# Designing a minibinder against a PqqD family protein

Covering a protein surface means pushing water aside. That is favorable over nonpolar side chains, but costly over polar groups unless they find new partners. The site considered here, on an HPr-rel-A system PqqD family protein from Alphaproteobacteria, has both: phenylalanines lie among serines, charged residues and exposed backbone. Every structure and outcome below comes from a model's prediction, and none from an experiment.

Target sequence: MSAPAQSVFSPTVDLSRLGSLAVSRNGFVFDPKSGQSFTVNATGLTTLELLQGGISAREIAMKLAEVYRVPLEIALGGVEGFLRQLARNLP

Starting minibinder, 90 residues: SAAESARLRSAVDRAFRRLRSGEASYPDVAQEVFAAFETAVENGDRETQRRILANLRRARDESKEGEQLERLIRALEGLGSRRQTELELN

Predicted structure:
Amino acid sequence: MSAPAQSVFSPTVDLSRLGSLAVSRNGFVFDPKSGQSFTVNATGLTTLELLQGGISAREIAMKLAEVYRVPLEIALGGVEGFLRQLARNLP
Amino acid sequence: SAAESARLRSAVDRAFRRLRSGEASYPDVAQEVFAAFETAVENGDRETQRRILANLRRARDESKEGEQLERLIRALEGLGSRRQTELELN
Repeated sequence: MSAPAQSVFSPTVDLSRLGSLAVSRNGFVFDPKSGQSFTVNATGLTTLELLQGGISAREIAMKLAEVYRVPLEIALGGVEGFLRQLARNLP
Repeated sequence: SAAESARLRSAVDRAFRRLRSGEASYPDVAQEVFAAFETAVENGDRETQRRILANLRRARDESKEGEQLERLIRALEGLGSRRQTELELN
């Protein structure tokens, strides 16, 4: 329970790489480095934009918990899952 | 609008000038061009989409970043056609 989420997120996602992504308002994402494209849903788009803005995964989860009225633990899990999906789509 | 279309094309031309001069990196240029092309797609402005792609193809043939520009071209082609369909049929 007490371990900071940042240790879990940092090893699985290169946040500096996120800064180079091209992201459409409709959730279409292009990675200039790999040349790959993928899509994200509306919550994923919000999360990605906040990550690109330098907002920590924990703070994003706090914002999502407030907006969607879910427990913070649920929001943290969602952000962690999203980050793992990003890592798999960014070879 | 015609003014918006001209601004989108000019933004792309300017981004490439900055890339060639070393004032901008390829990832930054890719983000700027992607944004301009996305606006053209949202506006239904197929002529501007075609003009941006034509300019990109010319730049691809003249640039050290030719392979990277080819990847950007392919992504934009997807954004203007197949990727829009996959996101939502509307």

At the start, binder helix 2 lies across the target's strands and adjoining loops, with helix 4 alongside and a C-terminal tail beyond it. Mutations always refer to the binder. Each variant is made from, and compared with, the best design so far, called the current lead.

## The strand face and its borders

F34->Q + Q84->R is predicted to destabilize the complex severely. Binder F34 rests against target A22, V23, S24, F28 and F30, while position 84 makes no lasting contact. The variant cannot be placed reliably on the target. Trading a ring for a polar amide in this largely nonpolar patch is the likelier cause, though the mutations are not separated.

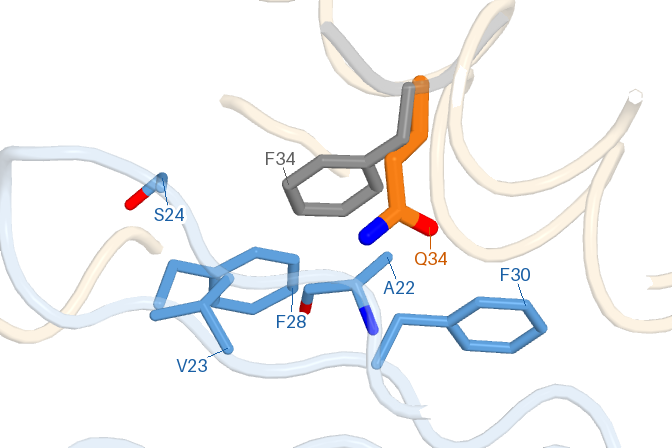
F34->Q, overlaid on the earlier pose, near target A22, V23, S24, F28 and F30, with the old side chain gray, the new one orange and target residues blue. The close-ups each come from a single predicted structure, whose polar contacts are dashed; a bond that most other predictions lack is treated as absent in the text.

E38->G + E42->K + L72->M underperforms badly in silico, leaving the binding mode uncertain. In the lead, E38 touches target S24 and hydrogen-bonds to the backbone of target R25, and L72 meets target F30. Glycine removes the hydrogen-bonding side chain, and lysine brings positive charge near the target arginine. Any of the changes could contribute.

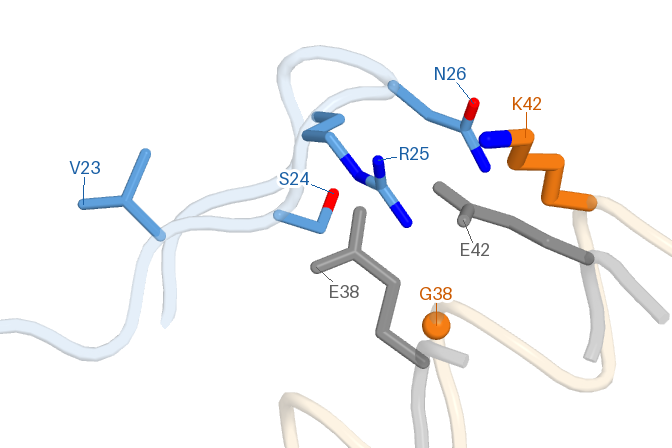
E38->G and E42->K beside target S24, R25 and N26.

E38->D + A75->Q + L87->W is a much poorer predicted binder, again without a dependable placement. Aspartate keeps the charge at 38 with less reach, glutamine replaces a methyl group lying against target F30, and tryptophan enlarges a tail residue that only grazes target T39. No single mutation can be blamed.

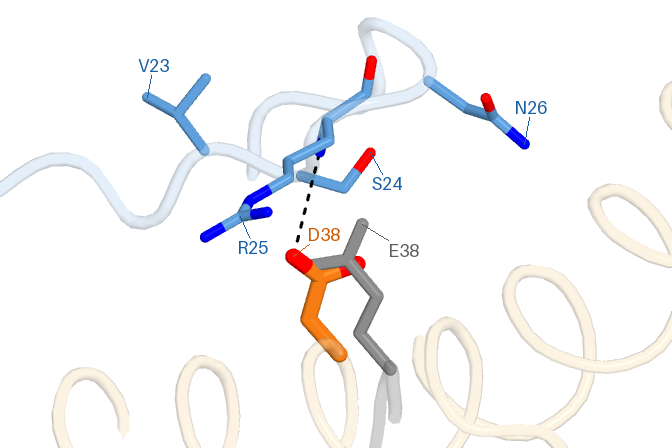
E38->D beside target V23, S24, R25 and N26.

T85->V is predicted to impair binding greatly. Binder T85 has no persistent partner, and valine merely replaces its hydroxyl with a methyl, yet the complex becomes poorly defined. The contacts do not explain this.

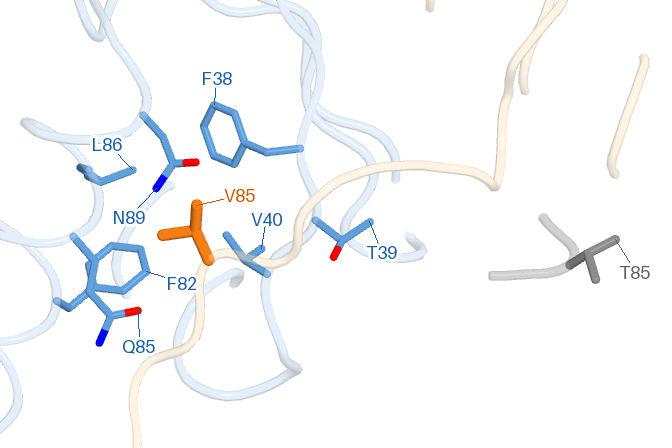
T85->V, overlaid on the earlier pose, near target F38, T39, F82 and L86.

E38->L is predicted to be very harmful, and no credible complex emerges. Leucine cannot accept a hydrogen bond from the backbone of target R25, which suggests that this border needs a polar partner.

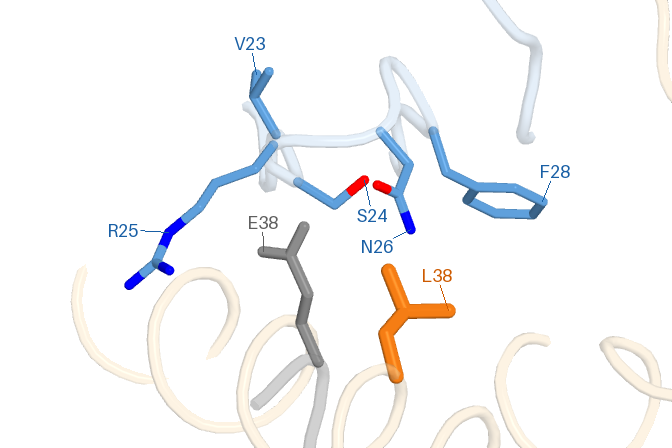
E38->L beside target S24, R25, N26 and F28.

## The flanking contacts and the aromatic patch

L72->G + L79->V + L87->F strongly underperforms in silico and has no settled binding mode. Binder L72 and L79 cover target F30 and F28, respectively. Shrinking both plausibly uncovers those rings, although the added tail phenylalanine may also matter.

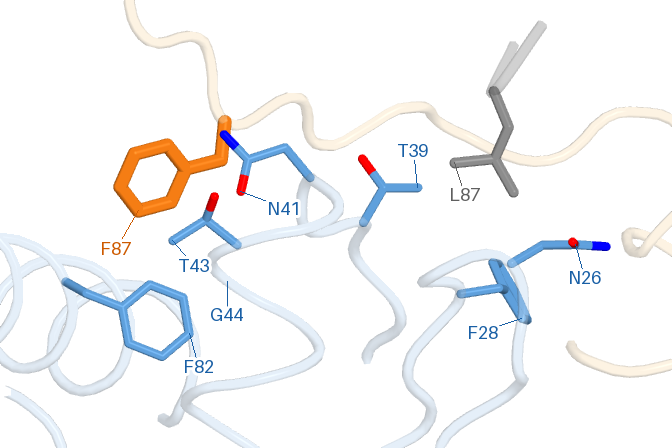
L87->F, overlaid on the earlier pose, near target F28, T39, N41 and F82.

P27->S + Q31->E + R82->S is predicted to destabilize the complex sharply, to the point that its geometry is uncertain. Binder Q31 hydrogen-bonds to the backbone of target G19 and L21, whereas P27 and R82 make little or no contact. Burying a charge at 31 may be costly, but that mutation is not isolated.

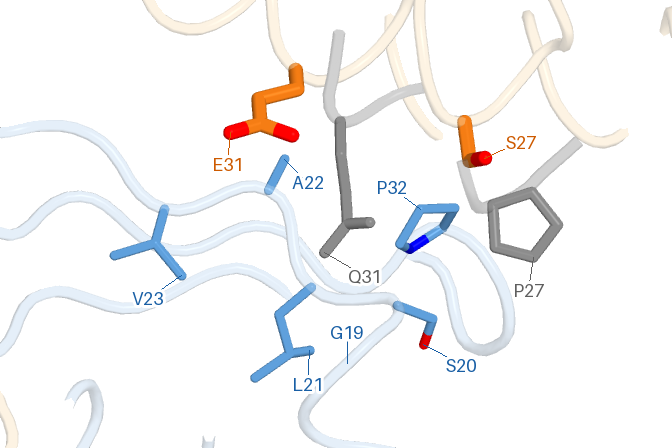
Q31->E and P27->S near target G19, S20, L21, A22 and P32.

With L72->M alone, the design is a far poorer predicted binder and loses its defined placement. Methionine is also nonpolar, so the contact with target F30 may depend on leucine's branched, less flexible shape. This mutation could by itself account for the earlier result that included it.

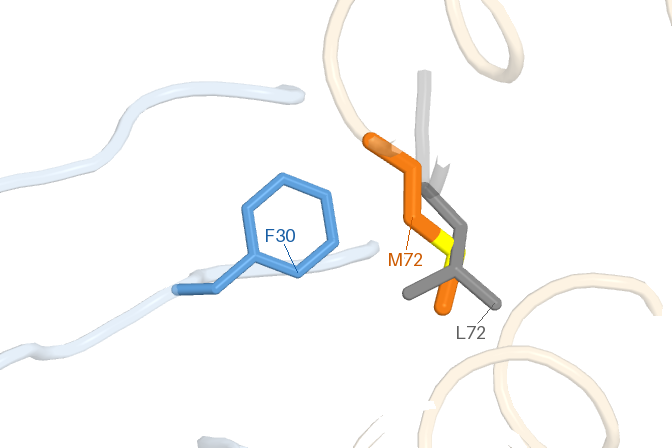
L72->M beside target F30.

R83->W is predicted to be harmless, leaving the design about level with the lead. The arginine only brushes target S37, and tryptophan finds no regular partner, so little appears to be exchanged. The lead is unchanged.

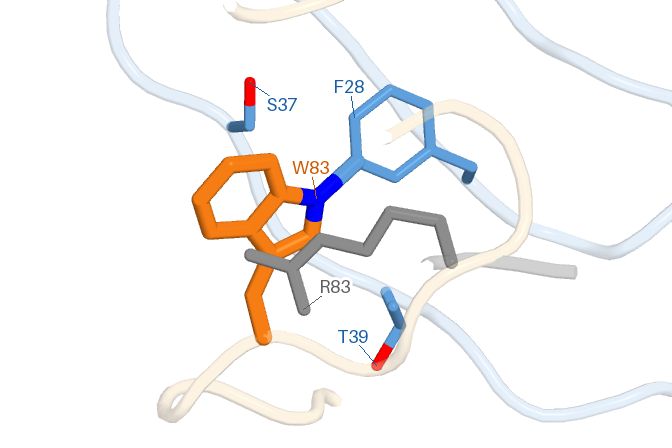
R83->W near target F28, S37 and T39, with the old binder overlaid on the new pose.

F34->Y is predicted to impair binding severely, with no trustworthy arrangement of the chains. Only a hydroxyl is added. The patch around target F28 and F30 probably lacks either room or a hydrogen-bonding partner for it.

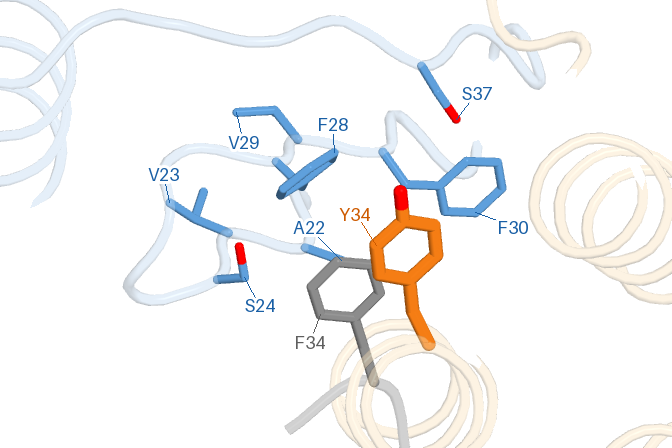
F34->Y among target A22, V23, S24, F28 and F30.

## The two ends of helix 2

Y26->R falls far short of the lead in silico, and its placement is unresolved. Binder Y26 lies against target P32. Aromatic rings stack well on proline, and a flexible, charged arginine is presumably a poor substitute.

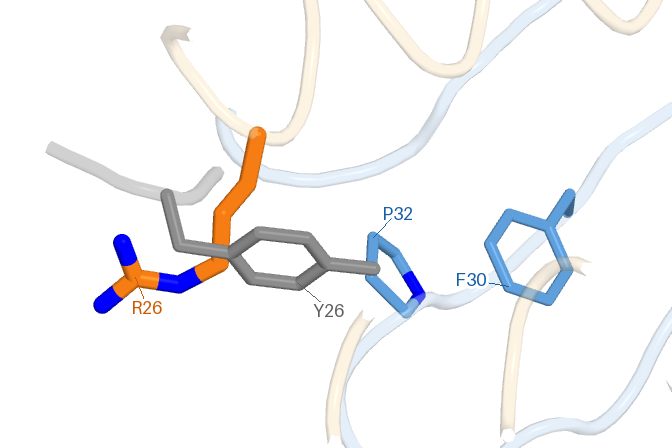
Y26->R near target F30 and P32.

E42->Y is predicted to improve binding greatly. The glutamate only skims target R25 and N26, whereas tyrosine settles against that arginine. Binder E38 also gains a salt bridge to target R25, and binder A75 reaches target F28. The ring may hold the arginine where the carboxylate can pair with it. This variant becomes the current lead.

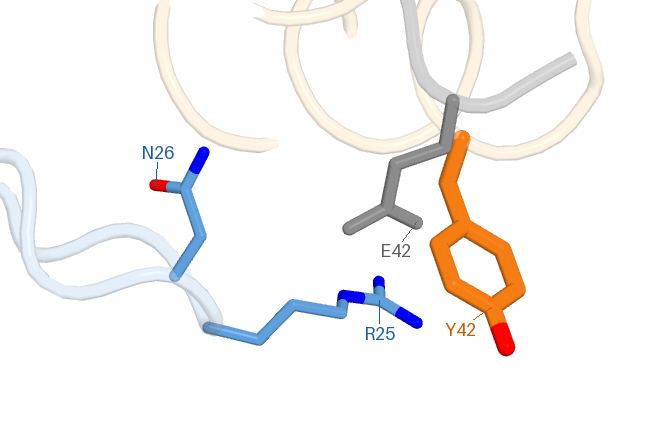
E42->Y beside target R25 and N26.

## The surfaces around target F28 and F30

A30->L + L79->I + R82->H is predicted to be very harmful. Binder L30 extends from target P32 to target A22 and F30, and I79 retains target F28, but H82 drops the contact that R82 makes with that ring in the current lead. Binder Y26 leaves target P32, and binder Q31 loses target G19 and S20, while new contacts form with target V23, N26 and V29. The bulkier residue at 30 may displace the helix, though it is not tested alone.

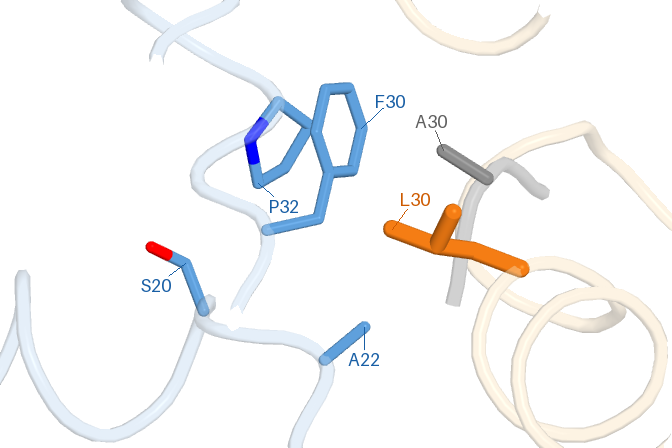
A30->L near target S20, A22, F30 and P32.

L72->F + G80->S is a much poorer predicted binder, with no reliable docking. Binder G80 has no consistent partner, so suspicion falls on the larger ring facing target F30. That fits the shape preference suggested by methionine, although serine could also alter the loop.

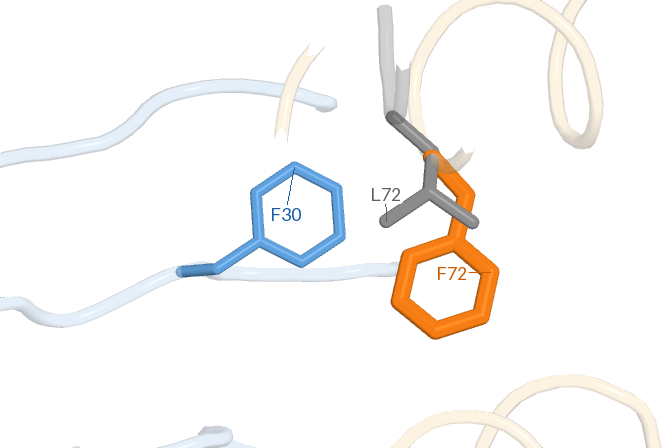
L72->F beside target F30.

F34->L + A75->I is predicted to destabilize the complex greatly, leaving its structure in doubt. Binder F34 and A75 both touch target F28 and F30. Shrinking one and enlarging the other preserves nonpolar character but probably spoils the fit.

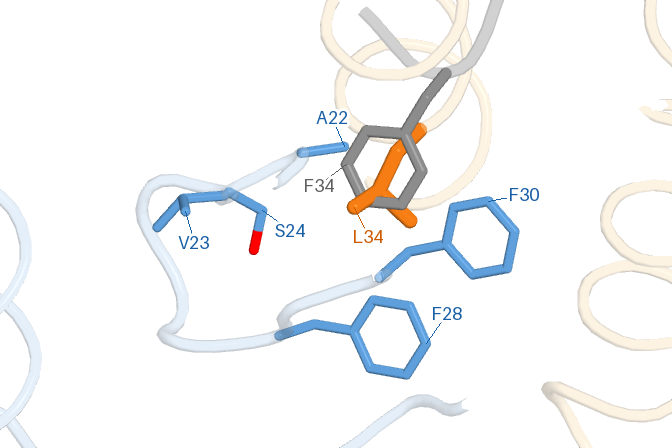
F34->L among target A22, V23, S24, F28 and F30.

R71->N + L72->K + E86->D underperforms heavily in silico and yields no convincing placement. Binder R71 touches target G35 and hydrogen-bonds to the backbone of target S34, which asparagine may be too short to reach. Lysine puts a charge by target F30, while binder E86 has no stable contact to lose. The helix 4 mutations are the more plausible causes.

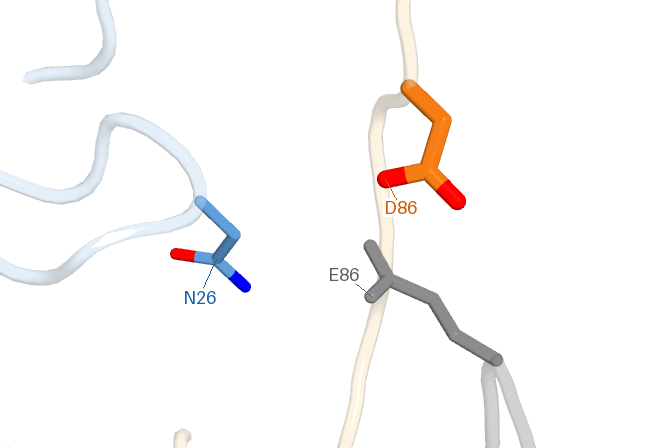
E86->D, overlaid on the earlier pose, near target N26.

## The start of helix 2 and the tail

Q31->L + E86->D is predicted to be helpful. Binder Q31 gives up hydrogen bonds to the backbone of target G19, S20 and L21, and leucine instead nestles against target S20, L21 and A22. Position 86 stays unengaged, so nonpolar burial at 31 is the likelier source of the gain. Both mutations pass into the current lead.

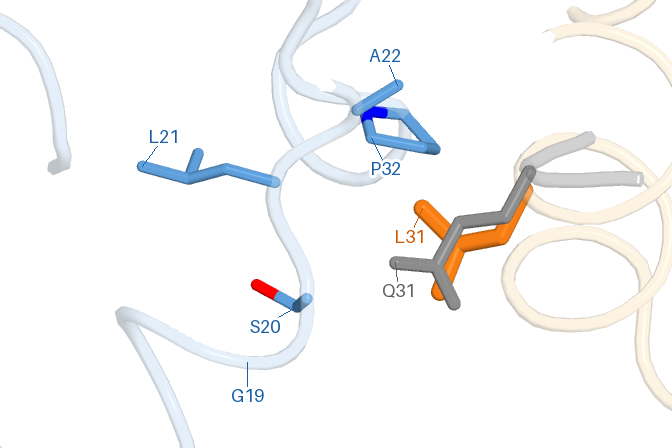
Q31->L near target G19, S20, L21 and A22.

P27->E + E38->D + T85->V outperforms the lead in silico, with a shifted pose. Where proline hardly meets target P32 and K33, glutamate contacts both and forms a salt bridge with the lysine. Binder D38 preserves the interactions with target S24 and R25. Binder T85 only grazes target T39, but V85 forms a backbone hydrogen bond with it and tucks among target F38, F82, Q85, L86 and N89. Binder R83 and D86 gain hydrogen bonds to the backbone of target T39 and N41, respectively, while binder L79 leaves target F28.

All three mutations are kept, and none can take sole credit. T85->V is predicted to be very harmful alone in the starting design, and E38->D appears in an earlier unfavorable combination, so a mutation's effect can depend on the surrounding sequence and pose.

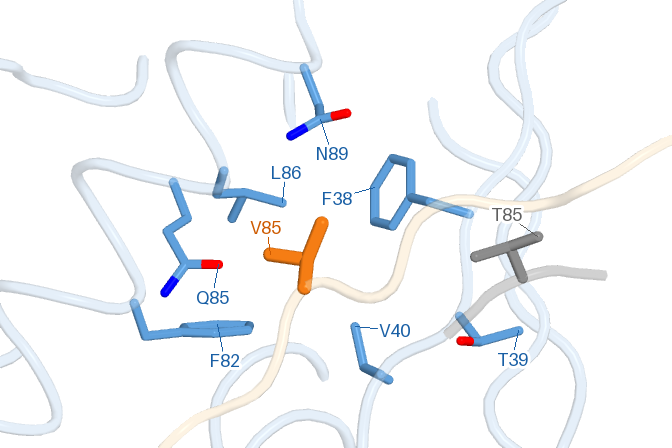
T85->V near target F38, T39, F82, Q85, L86 and N89, with the old binder overlaid on the new pose.

## What the target wants

The best design overall carries P27->E + Q31->L + E38->D + E42->Y + T85->V + E86->D. It is a far better predicted binder than the start, and its interface is modelled with confidence.

Final sequence: SAAESARLRSAVDRAFRRLRSGEASYEDVALEVFAAFDTAVYNGDRETQRRILANLRRARDESKEGEQLERLIRALEGLGSRRQVDLELN

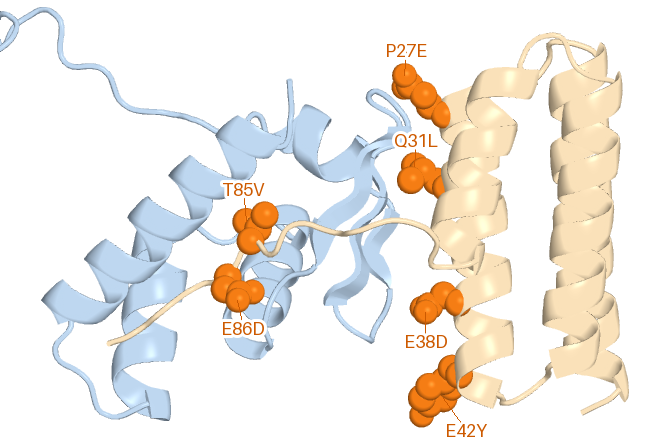
The final complex, with the target pale blue, the binder pale orange and side chains that differ from the start shown as orange spheres.

The predictions favor a closely fitted nonpolar center: binder F34, L72 and A75 around target F28 and F30, with L31 against target L21 and A22. At the borders, they favor aromatic rings at binder 26 and 42, against target P32 and R25, and carboxylates at binder 27 and 38, paired with target K33 and R25. Binder A30 and R71 are retained, although neither is tested alone.

In the final model, the tail extends this interface through backbone hydrogen bonds with target T39 and N41. Its nonpolar side chains reach the target's helices, with binder V85 near target F82 and L86, binder L87 near target L64, V79 and F82, and binder L89 near target Y68.

The predictions argue against adding polarity at binder 34, removing the carboxylate at 38, replacing the ring at 26 with arginine, or changing the leucine at 72. At the center of this site, even chemically conservative substitutions are predicted to be costly.